The surface that the nanobody covered on competence protein ComFB, from Deferribacterales, was made of helical stretches and an adjoining loop. It combined phenylalanine, leucine and isoleucine side chains with a histidine, a proline and a number of charged residues, many of them glutamates.

Target sequence: MSKINIYDIDKIKNINEKRVWELLINFYEEHPEFCTCRDCVLDVAAITLNTIPPHYQVSDDISTAIKKISDEEILKVILEAAIRVSKYPHHI

Starting nanobody (VHH): QLQLVESGGGLVQAGGSMRLSCAASRNLDYVSVGWHRQAPGKQRELVAKILVGVTKYADSVKGRFTISRDNTKNTVYLQMNSLKVEDTAVYYCAAYDVPVTRSYWGQGTQVTVSS

Backbone model:
């Protein structure tokens, strides 16, 4: 058995997943003109996470000295993603 | 900082038309702009908003009012047609800067529709 086989990959997390989701909630509350169906919302979230720089670390500890992307920059990406999804909707 | 100046209000007869203008002090990239109105004794309500070509209208004005944006002049317009006495209100331009999550309001312009 490999020594590393007991390590838990779930300890490596993208610290921006929760941030993006929380910003998306507020975004859709402020901009009801965008579709809020499951597929549209998840597409916007995925596009956003794939667009911003990846930020994985072993813990969700913000005390690590790695510079985070700002909420302002995330919101620009969210808006651009929402506009893109609105042009190619998958909702019923 | 974002400053908004409304113009174009005044007195108009029912059935008439009027165009409101909202001039912004900077470009409106990533900025949602809307018109709200407040009639005497009533709460302020959204009339129309525009965000990068996506528009939303209150049900009471659909088909009569059109919001548009001229990015070269940093100006948003509200074309109001088939005006009714119930459209009488102070109309406010409001902007929401999406990335900064901040709102800005104009001083308002009076629209009075006479029967």
């Amino acid at each position: 058995m490999s020594k590393i086989n007991i390590y838990d990959i779930d300890k490596i997390k993208n610290i921006n997943e929760k941030r993006v989701w929380e910003l998306l909630i507020n975004f859709y509350e402020e901009h009801p003109e965008f579709c809020t169906c499951r597929d549209c919302v998840l597409d916007v979230a995925a596009i956003t996470l794939n667009t911003i720089p990846p930020h994985y670390q072993v813990s969700d500890d913000i005390s690590t000295a790695i510079k985070k992307i700002s909420d302002e920059e995330i919101l620009k990406v969210i808006l651009e993603a929402a506009i893109r999804v609105s042009k190619y909707p998958h909702h019923i | 900082q974002l400053q908004l100046v409304e113009s174009g209000g005044g007195l108009v007869q029912a059935g008439g038309s009027m165009r409101l203008s909202c001039a912004a002090s900077r470009n409106l990239d990533y900025v949602s702009v809307g018109w709200h109105r407040q009639a005497p004794g009533k709460q302020r309500e959204l009339v129309a908003k525009i965000l990068v070509g996506v528009t939303k209208y209150a049900d009471s004005v659909k088909g009569r009012f059109t919001i548009s944006r001229d990015n070269t002049k940093n100006t948003v317009y509200l074309q109001m047609n088939s005006l009714k006495v119930e459209d009488t209100a102070v109309y406010y331009c409001a902007a929401y800067d999406v990335p900064v999550t901040r709102s800005y309001w104009g001083q308002g312009t009076q629209v009075t529709v006479s029967s």

All structures and changes in binding described here were predicted by computer, and none was measured. Residues were numbered sequentially along each chain, with no antibody numbering scheme.

In the starting model, Tyr30 of the binder's CDR1 lay against the target helix carrying Lys76, Leu79 and Glu80. CDR2 stretched from the target loop, His31 to Phe34, across to Leu79 and Ile83. CDR3 met target Phe27, Glu30 and His31 as well as Glu72, Lys76 and Leu79. Each design was made from, and compared with, the best sequence up to that point, called the template.

Design 1, P99L, was predicted to bind worse than the starting template. Pro99 in CDR3 had rested against target Glu72 and Lys76, and with leucine there the complex could not be placed with confidence. Proline is compact and restricts the backbone, so the mutation may have loosened the loop or added more bulk than the site could take.

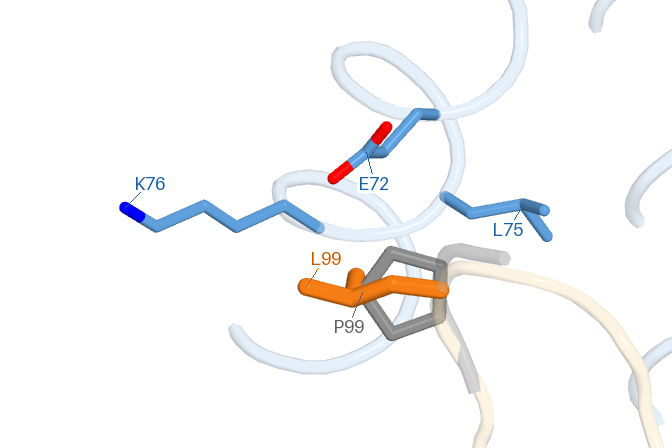
P99L beside target Glu72, Leu75 and Lys76, with the old side chain in gray, the new one in orange and target residues in blue. In every panel, a dashed line is a polar contact in that particular model; the text follows the consensus of the predictions, so the two can differ.

Design 2 combined Y30F+V100I and was predicted to bind worse. Binder Tyr30 had lain against target Lys76, Leu79 and Glu80 and hydrogen-bonded to Glu80, whereas binder Val100 only grazed target Glu72. Phenylalanine keeps the ring but lacks the hydroxyl, which made loss of that hydrogen bond a plausible cost. No reliable pose emerged, however, and the effects of the two mutations could not be separated.

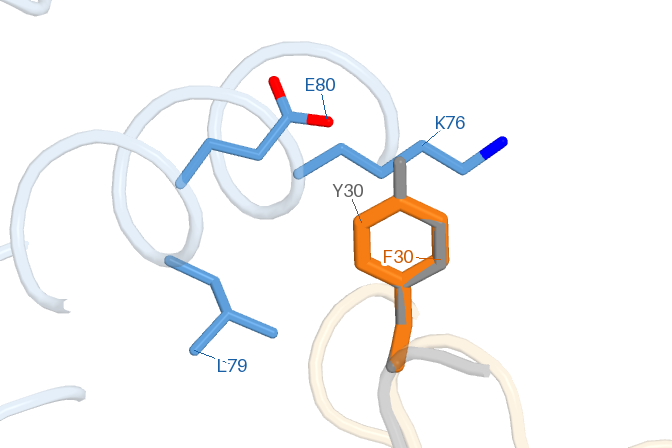
The Y30F mutation with target Lys76, Leu79 and Glu80.

With L51F, design 3 was predicted to bind worse than the template. Leu51 in CDR2 had nestled against target His31, Phe34 and Leu79, a largely nonpolar patch where the loop met a helix. Phenylalanine is also hydrophobic, but its ring is larger and more rigid, so shape was the likelier problem. The model was too uncertain to show where the ring went.

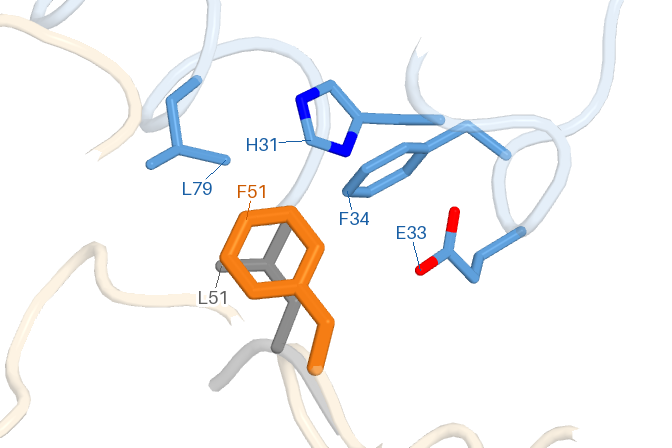
L51F among target His31, Glu33, Phe34 and Leu79.

Design 4 carried L51Y, and its predicted binding was far worse. The leucine's fit against target His31, Phe34 and Leu79 gave way to no dependable arrangement. Tyrosine presumably shared the bulk problem of phenylalanine and added a hydroxyl, which is costly to bury without a hydrogen-bond partner.

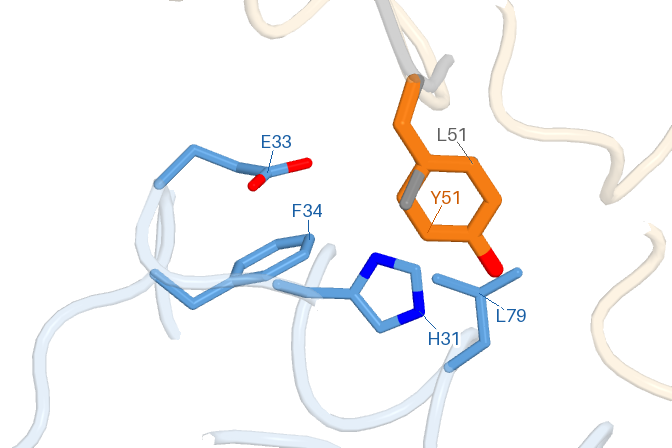
L51Y laid onto the earlier design's pose, with target His31, Glu33, Phe34 and Leu79.

V100E, in design 5, was predicted to bind better. Valine at this CDR3 position had only brushed target Glu72, and glutamate did the same, so the contacts did not explain the gain. A charged side chain may simply have suited a position at the edge of the interface, although an acid near another acid would not normally be favored. This design became the template.

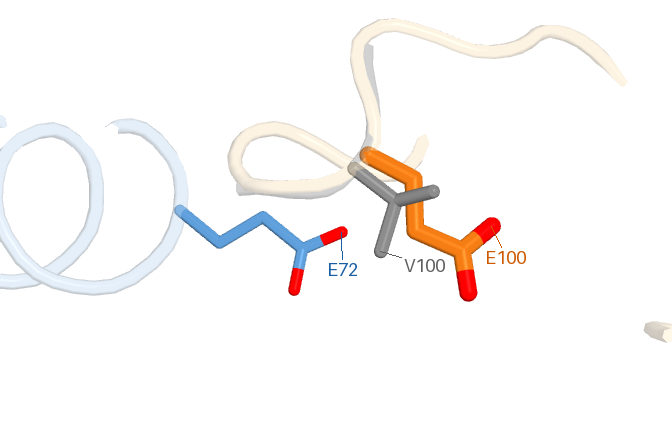
V100E next to target Glu72.

Design 6, Y30F+T101L, was predicted to bind far worse than the new template. It removed the hydroxyl of binder Tyr30, the hydrogen-bond partner of target Glu80, and replaced a CDR3 threonine that had made only glancing contact with target Leu75. The new side chains could not be placed reliably. Both designs containing Y30F had now lost ground, which cast suspicion on that mutation without isolating it.

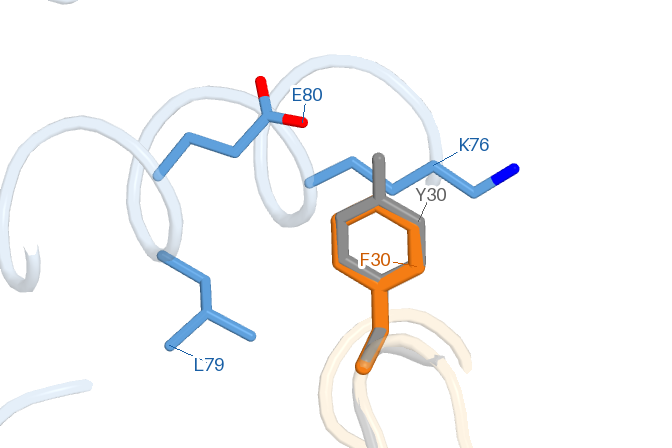
Y30F shown against target Lys76, Leu79 and Glu80.

For design 7, P99M, the prediction was far worse binding. The proline's contact with target Glu72 and Lys76 was again exchanged for an uncertain pose. Branched leucine and flexible methionine had both fared poorly here, suggesting that the site depended on proline's small ring or its hold on the CDR3 backbone more than on hydrophobic surface.

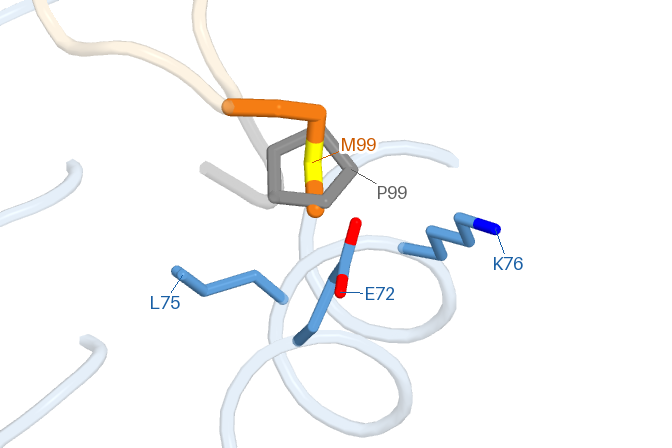
P99M with target Glu72, Leu75 and Lys76.

Design 8 paired Y30L+V52T and was predicted to bind far worse. Leucine lacked both the ring and the hydroxyl that binder Tyr30 had presented to target Lys76, Leu79 and Glu80. In CDR2, Val52 had leaned on target Ile83, and threonine, though similar in shape, put a hydroxyl in place of a methyl group. Either change could have weakened the fit along this helix, and there was no trustworthy pose to help tell them apart.

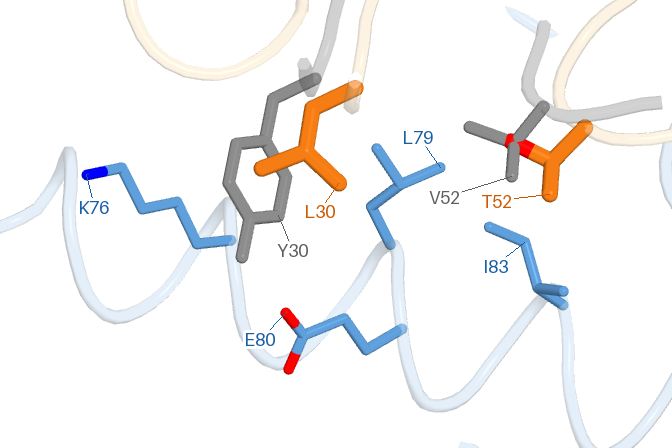
Y30L+V52T alongside target Lys76, Leu79, Glu80 and Ile83.

T101D gave design 9, which was predicted to bind far worse. Binder Thr101 had scarcely reached target Leu75, so there was little direct contact to lose, and the aspartate could not be located with confidence. Charge offered a possible explanation: the mutation set another acid beside binder Glu100, near a stretch of target helix bearing Asp71 and Glu72.

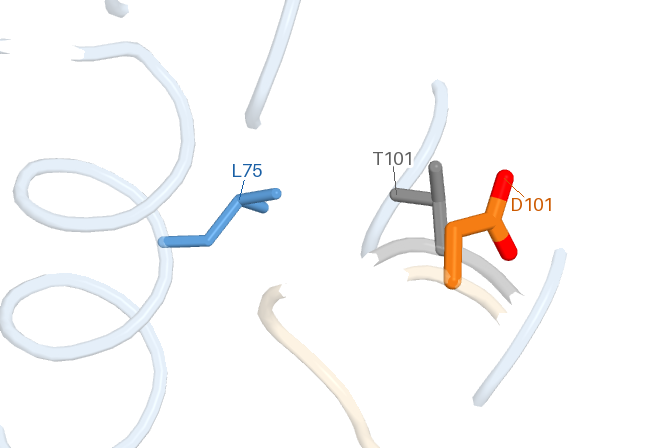
T101D near target Leu75.

Predicted binding for design 10, V98L, was far worse than for the template. Val98 in CDR3 had sat against the hydrophobic side chains of target Phe27 and Leu79. Leucine preserves that chemistry but is longer and branches farther from the backbone. The model did not settle on a clear binding mode, so a tight limit on space here remained an inference.

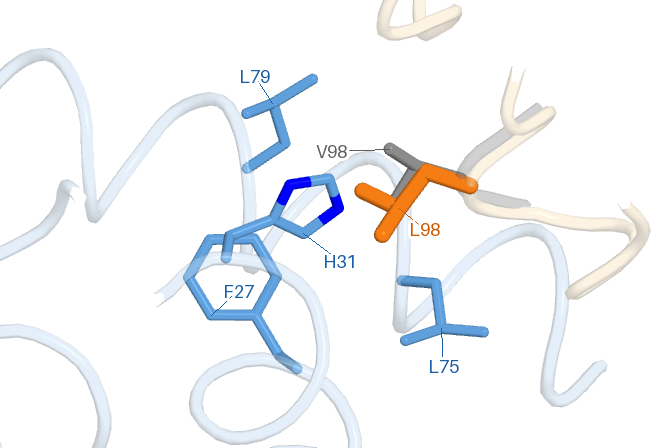
V98L with target Phe27, His31, Leu75 and Leu79.

Design 11 introduced T101R and was predicted to bind better. Where threonine had only skimmed target Leu75, arginine lay against it and formed a salt bridge with target Asp71. Its long aliphatic stem and positive tip appeared well matched to a leucine with an acid nearby, a reading that also fitted the poor result with aspartate. Arg101 joined Glu100 in the template.

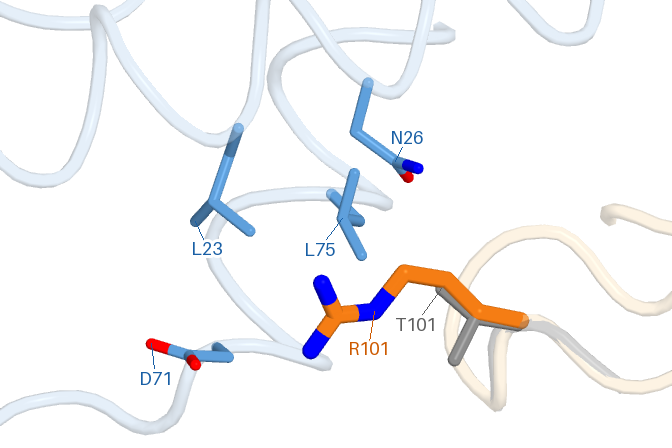
T101R with target Leu23, Asn26, Asp71 and Leu75.

With G53D+K56M, design 12 was predicted to bind better. Gly53 in CDR2 had made no lasting contact with the target, while aspartate formed a salt bridge with target Lys87. Binder Met56 covered target Pro32 and Glu33 much as lysine had, but without the charge. The salt bridge was the more visible change, although neither mutation was tested alone. Both were carried into the template.

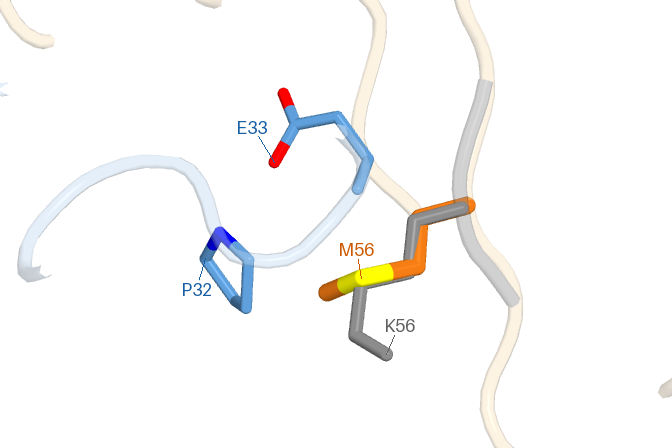
K56M beside target Pro32 and Glu33.

Design 13, S32I+K49H, was predicted to bind far worse. Binder Lys49 had donated a hydrogen bond to the backbone of target Glu30 and lain along Glu33, forming a salt bridge with it. Histidine is shorter and mostly neutral, so it was unlikely to do the same. In CDR1, isoleucine added bulk where Ser32 had lightly touched target His31. The resulting pose was unreliable, and the loss could not be assigned to either mutation.

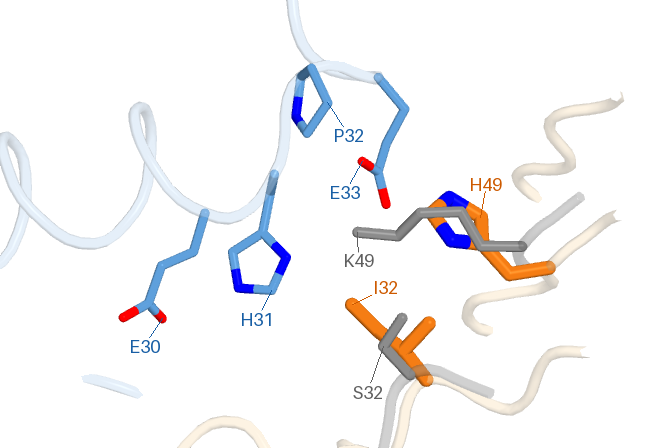
S32I+K49H with target Glu30, His31, Pro32 and Glu33.

K49F alone, in design 14, was predicted to bind far worse. Phenylalanine still touched target Glu33, but the salt bridge and the hydrogen bond to the Glu30 backbone were gone. Elsewhere in CDR2, Val54 lost contact with target Phe34 and Met56 with target Pro32, although binder Val98 picked up target Leu79. The lysine's amino group therefore seemed to anchor CDR2 to the target loop in a way that an aromatic ring could not.

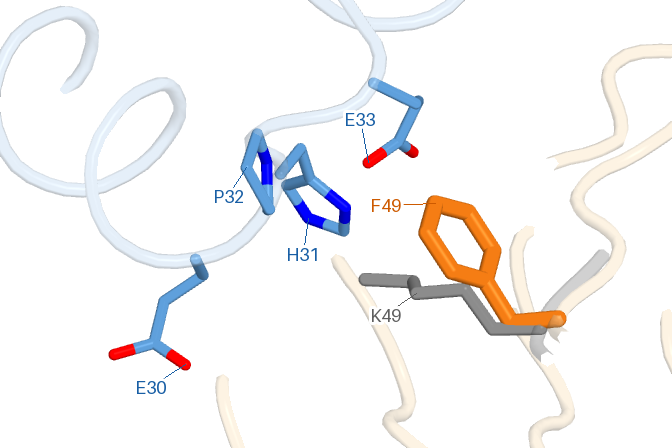
K49F against target Glu30, His31, Pro32 and Glu33.

Design 15 carried M56H+Y96K, and the prediction was worse binding. Tyr96 in CDR3 had rested on target Glu30 and His31, and lysine kept those contacts while adding a salt bridge to Glu30. Binder Val98 also gained contact with target Leu79. However, binder His56 touched target Glu33 without reaching Pro32, and binder Lys49 lost its hydrogen bond to the Glu30 backbone. These losses, or removal of the tyrosine ring, may have outweighed the new charge pair.

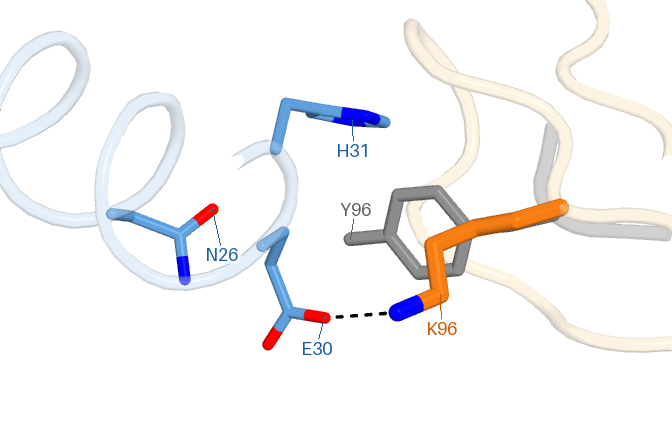
Y96K with target Asn26, Glu30 and His31.

M56Y+Y96K, design 16, was predicted to bind worse than the template. Binder Lys96 again paired with target Glu30 but no longer touched His31, and binder Tyr56 only grazed target Glu33 where methionine had covered both it and Pro32. Binder Val98 once more gained target Leu79. In neither design was the added salt bridge enough for a net gain, but because position 56 changed each time, the effect of Y96K alone stayed unknown.

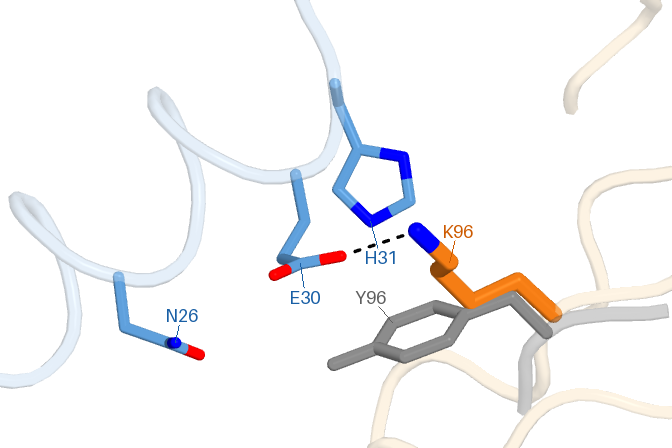
The Y96K mutation near target Asn26, Glu30 and His31.

The best of the series was design 12, which differed from the start by G53D+K56M+V100E+T101R. It was predicted to bind far better than the starting nanobody, with moderate confidence in the modelled interface.

Its sequence: QLQLVESGGGLVQAGGSMRLSCAASRNLDYVSVGWHRQAPGKQRELVAKILVDVTMYADSVKGRFTISRDNTKNTVYLQMNSLKVEDTAVYYCAAYDVPERRSYWGQGTQVTVSS

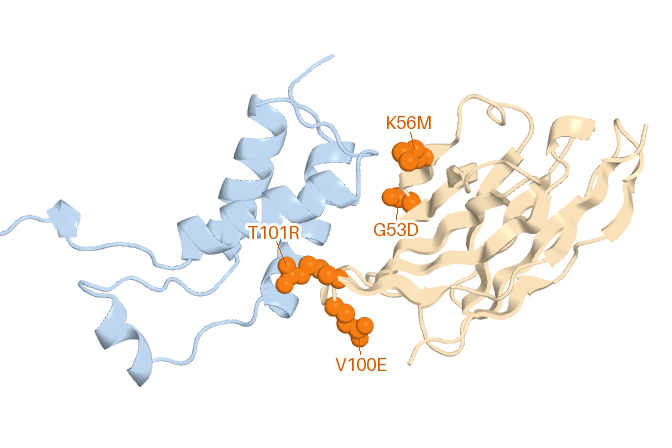
The whole final complex, with the target in pale blue, the binder in pale orange and the side chains that differ from the start as orange spheres.

Overall, the predictions favored modestly sized nonpolar side chains over the target's hydrophobic patch: binder Leu51 against His31, Phe34 and Leu79, and binder Val98 against Phe27, with Pro99 next to it on target Glu72 and Lys76. The best design also kept binder Tyr30 hydrogen-bonded to target Glu80, Val52 on target Ile83 and Tyr96 on target Glu30 and His31, and had Met56 over target Pro32 and Glu33. The evidence for those positions came only from paired mutations.

Around that patch, the predictions favored complementary charges: lysine at binder position 49 for target Glu33 and the Glu30 backbone, arginine at 101 for target Asp71 and Leu75, and, less certainly, aspartate at 53 for target Lys87. Glutamate was preferred to valine at 100 for no evident structural reason. They disfavored aromatic rings at 49 or 51, a longer side chain at 98, replacement of Pro99 and an acid at 101, as well as every combination tried that gave up Tyr30 or Tyr96.